Nanobody Substitutions Against a Bacterial Glycosyltransferase

The target is a glycosyltransferase family 2 protein from Enterococcus innesii, possibly one domain of it, and the binder is a nanobody; both are numbered sequentially along the chains shown.

Target sequence: MNKIAIVVLNYENYWDTIECLISLLEQKECNIEIIVIDNGSKNESIDYLKEFSDYPNITIISSPENLGFSQGNNIGIHYAIETLKIKKVFVLNNDTIIDDEFFFES

Starting nanobody, the first current lead: QVQLVESGGGLVQAGGSLRLSCAASGSISNVKIEGWYRQAPGKQRELVATIFSSGLTPYADSVKGRFTISRDNAKNTVYLQMNSLKPEDTAVYYCRHTLNKGRGADTYWGQGTQVTVSS

This is the structural model for those sequences.
Amino acid sequence: MNKIAIVVLNYENYWDTIECLISLLEQKECNIEIIVIDNGSKNESIDYLKEFSDYPNITIISSPENLGFSQGNNIGIHYAIETLKIKKVFVLNNDTIIDDEFFFES
Amino acid sequence: QVQLVESGGGLVQAGGSLRLSCAASGSISNVKIEGWYRQAPGKQRELVATIFSSGLTPYADSVKGRFTISRDNAKNTVYLQMNSLKPEDTAVYYCRHTLNKGRGADTYWGQGTQVTVSS
Repeated sequence: MNKIAIVVLNYENYWDTIECLISLLEQKECNIEIIVIDNGSKNESIDYLKEFSDYPNITIISSPENLGFSQGNNIGIHYAIETLKIKKVFVLNNDTIIDDEFFFES
Repeated sequence: QVQLVESGGGLVQAGGSLRLSCAASGSISNVKIEGWYRQAPGKQRELVATIFSSGLTPYADSVKGRFTISRDNAKNTVYLQMNSLKPEDTAVYYCRHTLNKGRGADTYWGQGTQVTVSS
């Protein structure tokens, strides 16, 4: 099973993150694990993002403060590699909308 | 499959109100998110309001306090009550439904309904 981990960093702009997550969930015939990092948002981001926790392939991790782009994403990368044991990890900006066959792999 | 039909658009004076409806037909199950989007001429489509299956209803800042999203499960219809309308609200309004599909999701769009707010 060729698993792919996708790391998405959210800071305040949960609308973009929600749209990104929906596009990832629409990926066809791909074994994707999605890791969302809320990087210390002060708004309702975590409450809305947690609505996606009922998907078995989505993990939501929150930081108590904004660690910046690199360190925030590193939380997700570390989780993918060390906890999920996934070697193929992609980092997406939360404003990225991808085609439903982008990760389709033979 | 799901078909979505928006209605309730039209021309209205600034300060007025409209109620948009999004009627869903076909097989509706495992709804995760329903929402309203709008697109003004020359602009990107933007999210206006969302209702999660849990009942949580986030709004874009530009419409908060003026717009209310709601759902009538008996009619398979989602509504957008738009009050205190401004010329800046002029756009084609689209509804979208996102359905859970195990580890994934399917999304359906309506055809859109025009809202024009005159000054």

Everything here is computed rather than measured: a model predicts each structure, and a score of the predicted interface, not an assay, decides whether a mutant counts as better or worse.

The first mutant carries two substitutions, Y59W in CDR2 and A105F in CDR3. In the starting design Y59 only grazes the target's Y14 and W15, while A105 sits against the target's L25 and shares a backbone-to-backbone hydrogen bond with it. The mutant comes out behind in the prediction, and the start remains the current lead. W59 touches no more than Y59 did. F105 reaches the target's L25 and Y55 but no longer makes the backbone bond, a loss that may outweigh the extra aromatic surface.

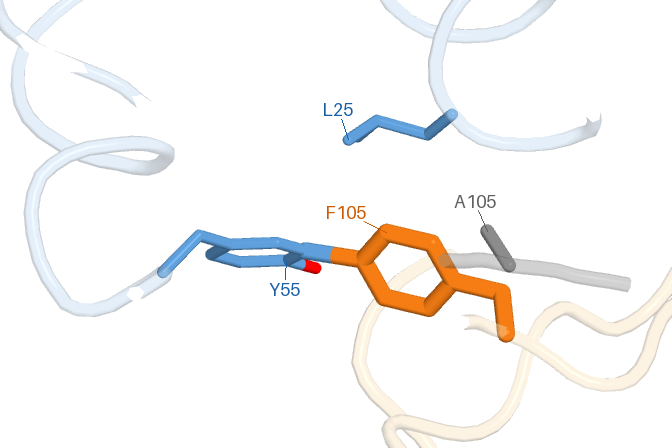
Close-up of A105F, with the old side chain in gray, the new one in orange and the target's L25 and Y55 in blue. These views use one predicted model apiece and draw its polar contacts as dashes; the text goes by what most predictions agree on, which may be fewer bonds.

Next come P58W in CDR2 and A105Y in CDR3, again on the starting design. P58 rests on the target's W15 and Y48; A105 has the L25 contacts just described. This pair is expected to hurt, so the lead stays put. W58 gains a hydrogen bond to the target's Y14, and Y105 keeps the backbone bond while adding contact with the target's F52 and Y55. Elsewhere, though, the binder's R103 loses its salt bridge with the target's E33, and that lost charge pairing is a plausible cost.

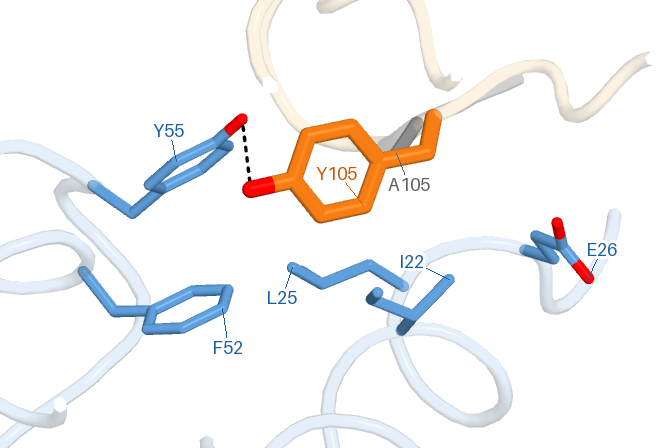
Close-up of A105Y near the target's I22, L25, E26, F52 and Y55.

The third mutant joins A105Y to T50H. T50, in CDR2, lies against the target's W15. Once more the prediction places the mutant behind, and the lead is unchanged. H50 leaves W15 for the target's I18 and a hydrogen bond to E19, and Y105 again holds the L25 backbone bond and touches Y55. The salt bridge from R103 to the target's E33 disappears here too, which may offset the gains, though the two substitutions cannot be separated.

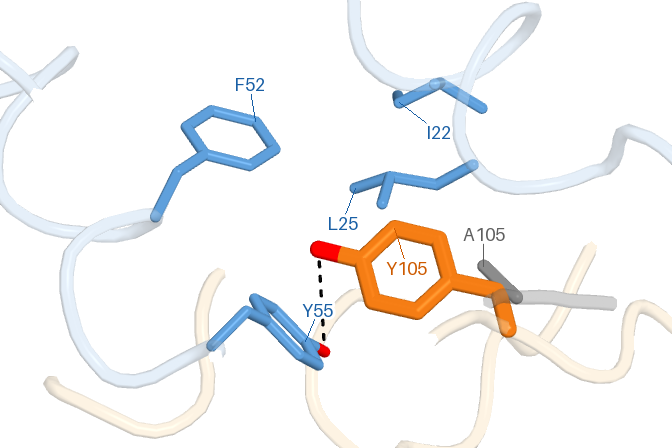
Close-up of A105Y, with the target's I22, L25, F52 and Y55 drawn.

Now a single substitution, N100S, in CDR3, where N100 leans on the target's Y55. It comes out ahead in the prediction and becomes the current lead. S100 still touches Y55, while the binder's R103 gains contact with the target's P56, including a hydrogen bond to its backbone, and W109 gains a hydrogen bond to E26. The K32 salt bridge with the target's D54 is lost, so the trade is mixed; perhaps the smaller side chain lets its neighbors settle better.

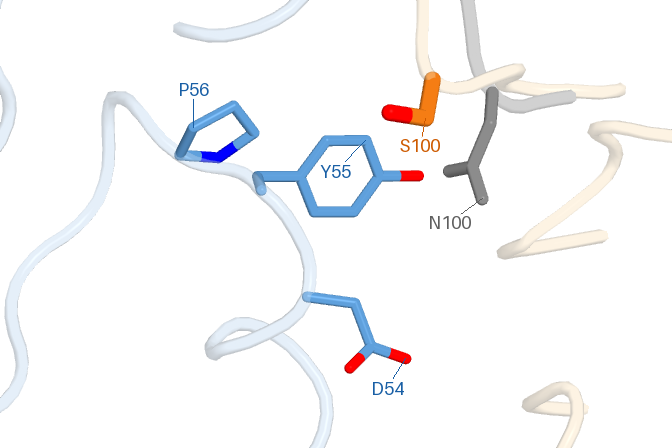
Close-up of N100S beside the target's D54, Y55 and P56.

On this new lead, F52L and S53H change neighboring CDR2 positions. The binder's F52 covers the target's I18, E51 and F52, and S53 just reaches D54. Together they are expected to hurt, and N100S is kept as it was. L52 no longer reaches I18, H53 makes only slight contact with E51 and D54, and R103 lets go of P56. A smaller, non-aromatic side chain at 52 probably covers less of this greasy patch, but S53H may share the blame.

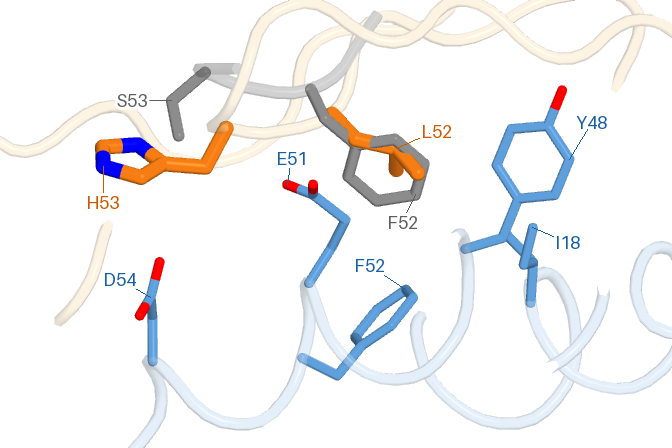
Close-up of F52L and S53H, with the target's I18, Y48, E51, F52 and D54.

F52V and S54D follow, also in CDR2. F52 has the contacts just given, and S54 hydrogen-bonds to the target's E51. The mutant falls far behind in the prediction and is dropped. V52 keeps only E51, D54 of the binder has no steady contact, and R103 again loses P56. An acid placed near the target's acidic E51 would be expected to repel it, although the shrunken side chain at 52 came along in the same mutant.

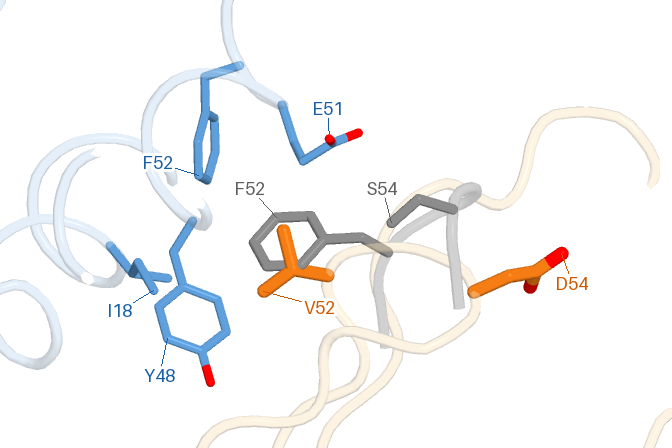
Close-up of F52V and S54D by the target's I18, Y48, E51 and F52.

L56V is tried alone. L56, in CDR2, touches the target's Y48 and E51. The prediction finds next to no difference, so the lead stays. V56 meets the same two residues, and the only listed loss is the contact between the binder's F52 and the target's I18. One greasy, branched side chain seems able to stand in for another here.

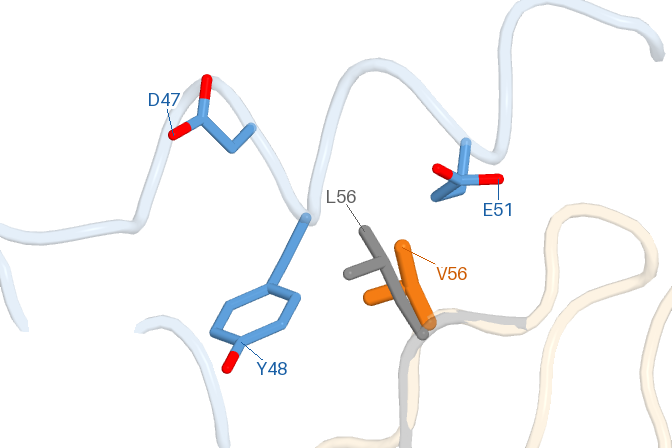
Close-up of L56V, with the target's D47, Y48 and E51.

P58L and T98F now arrive together. P58 lies over the target's W15, I18 and Y48; T98, in CDR3, touches L25 and Y55 and gives Y55 a hydrogen bond from its backbone. This mutant comes out behind, leaving the lead alone. L58 covers Y14, W15 and Y48, and K32 regains its salt bridge with the target's D54. F98 turns to I22 and L25, losing Y55 and the backbone bond. That loss may explain the result, but the pair hides which substitution matters.

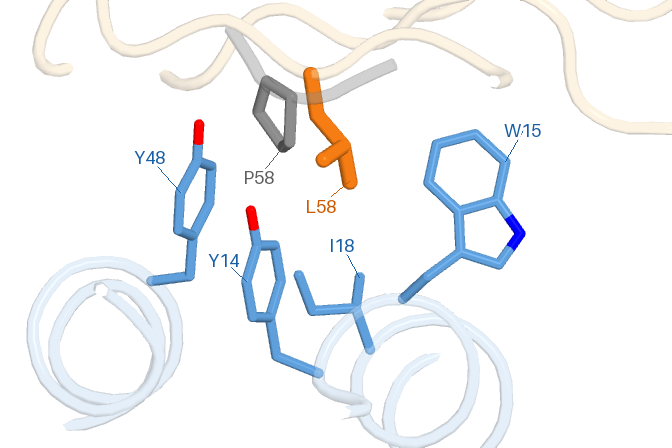
Close-up of P58L against the target's Y14, W15, I18 and Y48.

I33Y is a lone substitution in CDR1, where I33 nestles among the target's I22, F52 and Y55. It is expected to hurt, and I33 is retained. Y33 touches only I22. K32 does gain a hydrogen bond to the backbone of the target's E51 and a salt bridge with D54, yet these do not rescue the mutant. A large ring with a polar tip likely suits this greasy spot less well than a compact aliphatic side chain.

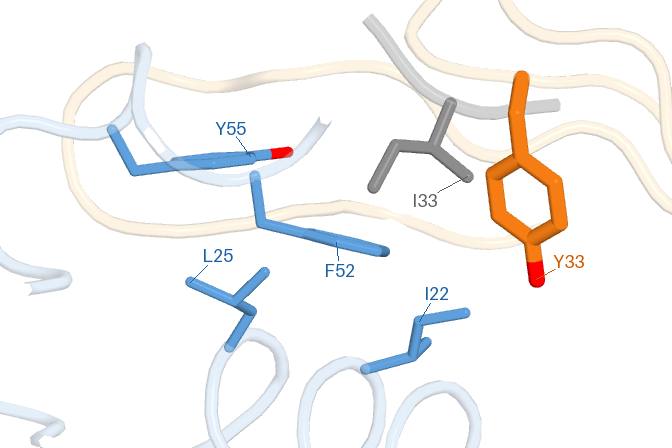
Close-up of I33Y, with the target's I22, L25, F52 and Y55.

I33L and S100L are tested next. I33 has the contacts above, and S100 touches the target's Y55. The mutant is predicted to be about level with the current lead, which is not replaced. L33 keeps I22 and F52, L100 still meets Y55, and K32 recovers its salt bridge with D54. Leucine is close to isoleucine in size and greasiness, which fits a neutral outcome, though two opposing effects could also cancel.

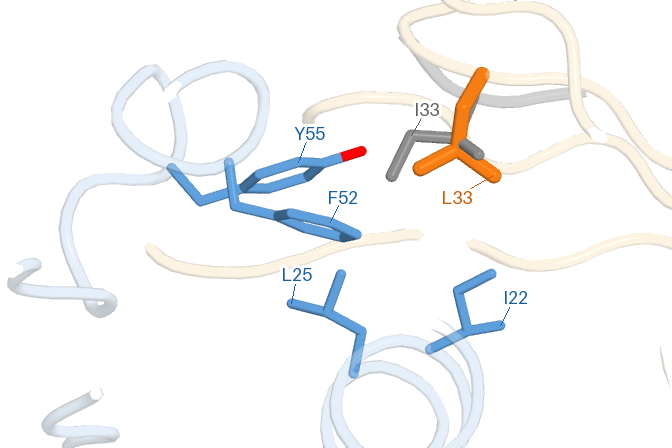
Close-up of I33L near the target's I22, L25, F52 and Y55.

I33F and Y59W form the following mutant; Y59 at this stage only brushes the target's W15. The prediction puts it behind, and both positions revert. F33 still touches I22 and F52, and W59 adds nothing over Y59. K32 gains its bonds to E51 and D54, but R96 loses a hydrogen bond to the backbone of the target's I22, and R103 loses P56. The bulkier ring at 33 may disturb its surroundings, but Y59W is not ruled out.

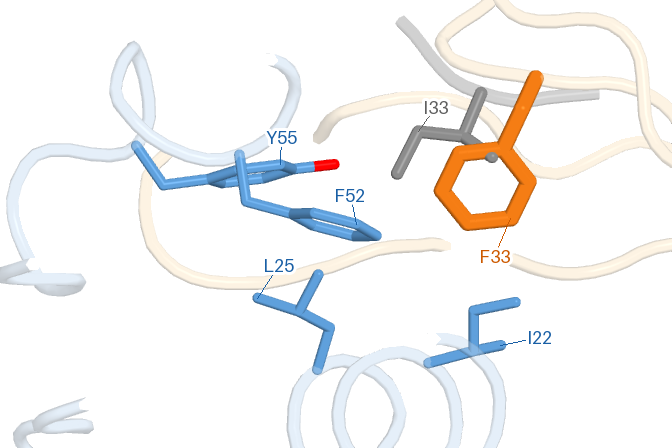
Close-up of I33F, with the target's I22, L25, F52 and Y55.

I33L then returns, this time with P58L. I33 touches the target's I22, F52 and Y55, and P58 touches W15, I18 and Y48. The pair comes out ahead in the prediction and is carried forward as the current lead. The whole pose shifts: L33 makes only light contact, L58 covers Y14, W15 and Y48, and K32 picks up both a hydrogen bond to the backbone of E51 and a salt bridge with D54. Those added polar bonds to acidic residues are one likely reason, with credit shared between the two substitutions.

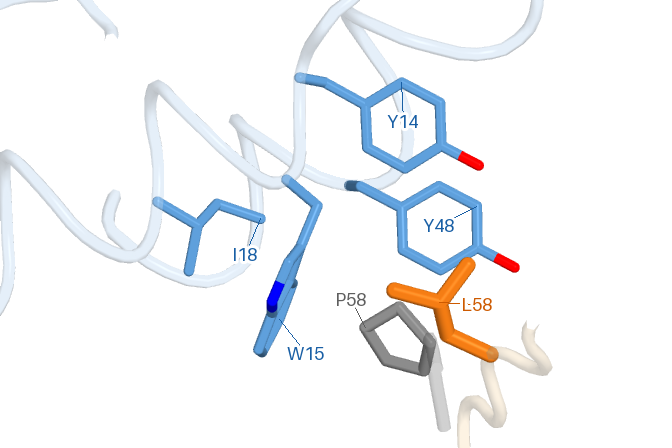
Close-up of P58L over the target's Y14, W15, I18 and Y48.

S54Y and G102S come next. S54 hydrogen-bonds to the target's E51, and G102, in CDR3, lies just within reach of Y55 and P56. The outcome is essentially a tie, so the lead holds. Y54 has no steady contact, S102 lightly touches Y55, P56 and N57, and G104 gains a backbone hydrogen bond to Y55. The lost E51 bond may be offset by such small gains; the contacts do not settle it.

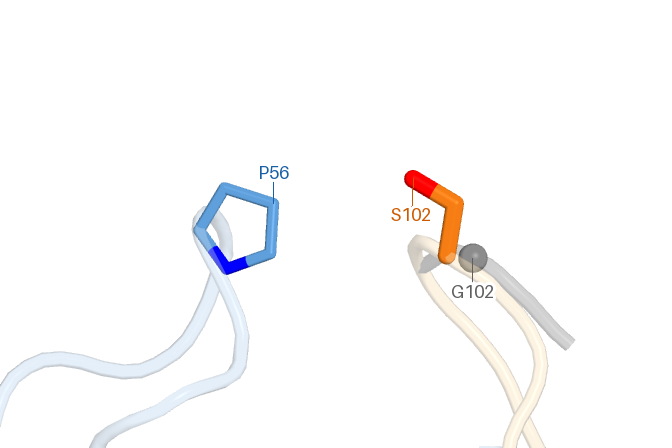
Close-up of G102S beside the target's P56.

K32L, in CDR1, is paired with T107H, in CDR3. K32 has the E51 and D54 bonds and also rests on the target's F52 and Y55; T107 hydrogen-bonds to E26 through both side chain and backbone. The mutant lands far behind in the prediction and is rejected. L32 keeps F52 and Y55 but neither polar bond, while H107 still bonds to E26 and adds I22. Removing a positive charge that faces two acids is the likelier cause, though the pair leaves room for doubt.

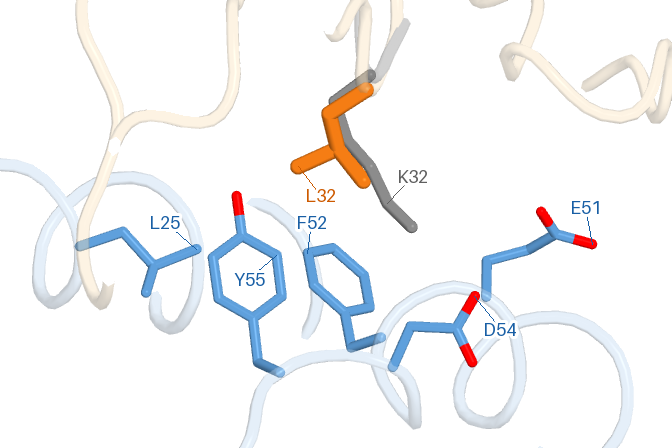
Close-up of K32L, with the target's L25, E51, F52, D54 and Y55.

T98V and G104Y both fall in CDR3. T98 just touches the target's I22, and G104 just touches L25 and Y55. This mutant is expected to help, and it becomes the current lead. V98 now sits firmly against I22, Y104 lies along the target's K28, and the backbone of A105 gains a hydrogen bond to K28. Greasy V98 suits greasy I22, and Y104 supplies surface that glycine lacks; the gain belongs to the pair.

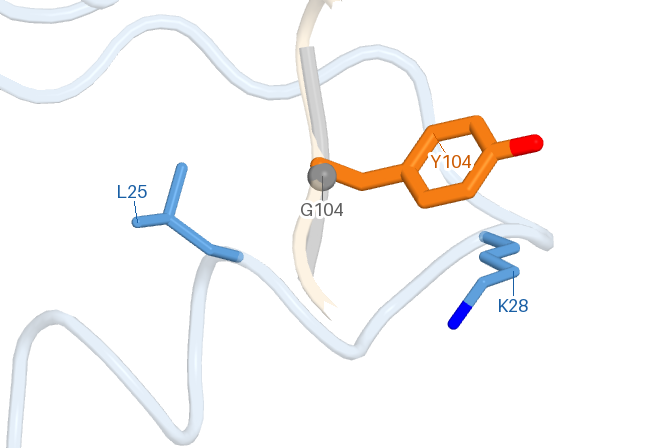
Close-up of G104Y by the target's L25 and K28.

On that lead, L33W and L56I are made together. L33 lightly touches the target's W15, I22 and F52; L56 touches Y48 and E51. The prediction drops sharply, and neither is kept. I56 retains both of its partners, while W33 is left with I22 alone. Since L56V made little difference earlier, suspicion falls on the bulk of tryptophan at 33, without proof.

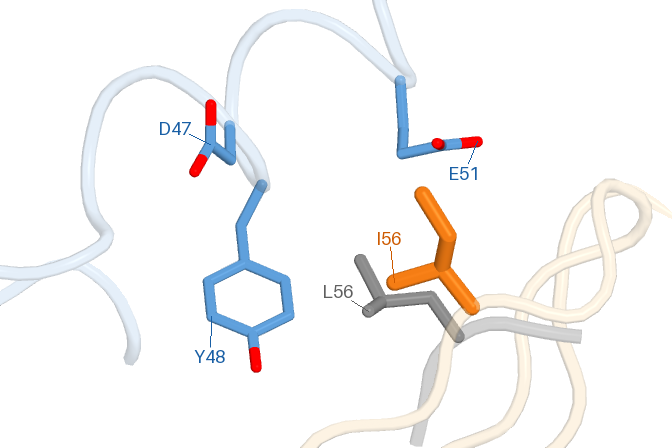
Close-up of L56I, with the target's D47, Y48 and E51.

A105Y now appears on its own. A105 touches the target's L25, shares the backbone-to-backbone bond with it, and has the newer backbone bond to K28. The mutant comes out behind, and alanine stays. Y105 reaches L25, Y55 and N57, with a hydrogen bond to N57, but both backbone bonds vanish, the pose shifts, and K32 loses its bond to the backbone of E51. The larger side chain probably cannot fit without disturbing this arrangement.

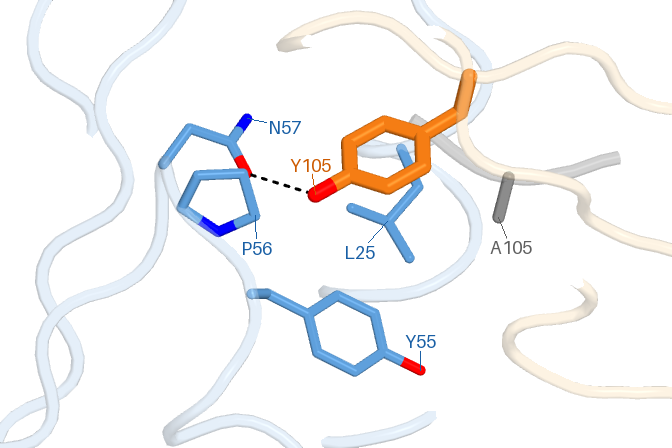
Close-up of A105Y near the target's L25, Y55, P56 and N57.

L56V is revisited alongside Y104F. L56 touches the target's Y48 and E51, and Y104 touches K28. The mutant is predicted to be on a par with the lead, which stays. V56 keeps both partners, and F104 meets Q27 as well as K28. Apparently the aromatic ring at 104 matters more than its hydroxyl.

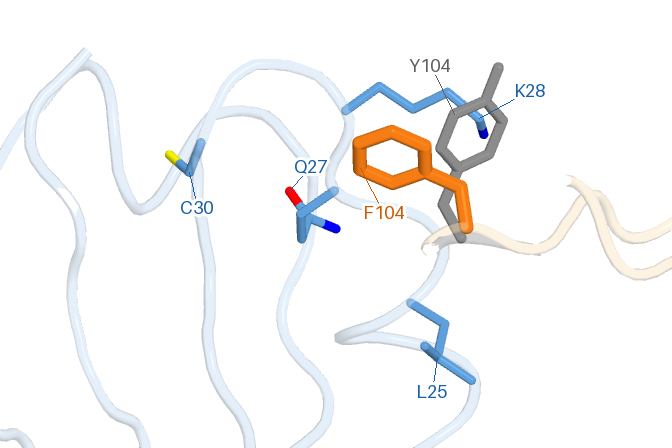
Close-up of Y104F, with the target's L25, Q27, K28 and C30.

Finally, S100I and A105Y are combined. S100 now hydrogen-bonds to the target's Y55 as well as touching it, and A105 has its L25 and K28 bonds. The pair falls far behind in the prediction and is not adopted. I100 touches Y55 and P56 without a hydrogen bond, Y105 bonds to N57, and the pose shifts much as it did with A105Y alone. Losing the polar bond at 100 may deepen the damage.

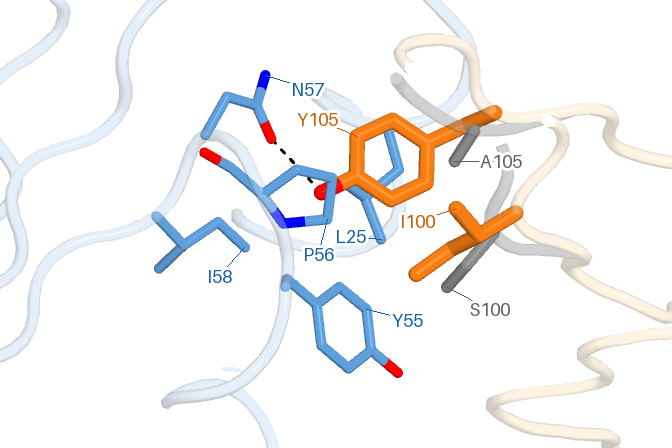
Close-up of S100I and A105Y, with the old binder laid onto the new pose and the target's L25, Y55, P56, N57 and I58 drawn.

The overall best is therefore the lead set by T98V and G104Y, which also carries N100S, I33L and P58L, and it comes out far ahead of the start in the prediction.

Final design: QVQLVESGGGLVQAGGSLRLSCAASGSISNVKLEGWYRQAPGKQRELVATIFSSGLTLYADSVKGRFTISRDNAKNTVYLQMNSLKPEDTAVYYCRHVLSKGRYADTYWGQGTQVTVSS

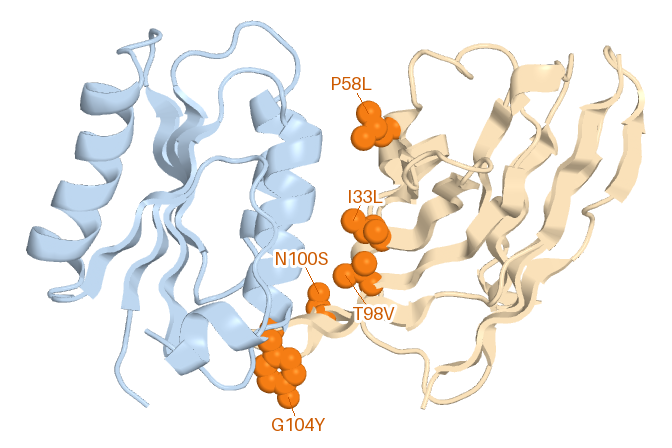
The whole final complex, with the target in pale blue, the binder in pale orange and the side chains that differ from the start as orange spheres.

What does this target want from a binder? The predictions favor positive charge facing its acids: K32 toward E51 and D54, R96 toward E19, and R103 toward E33. Of these only K32 was replaced, and only in a pair. Position 33 favors a compact aliphatic side chain; every aromatic tried there came out behind, and I33Y did so alone. Position 52 seems to need its phenylalanine, and 56 accepts leucine or valine. At 58, leucine did well alongside L33 but not alongside F98, so its value may depend on its company. S54 is best kept away from acids, though its own bond to E51 may be dispensable.

In CDR3, a small serine is favored over asparagine at 100, valine looks suitable at 98 against I22, and an aromatic ring at 104 suits K28. Position 105 should stay small: all the mutants with a large aromatic there came out behind, once with no other substitution. The broad warning is that added surface does not pay, in these predictions, when it costs backbone bonds or charge pairs.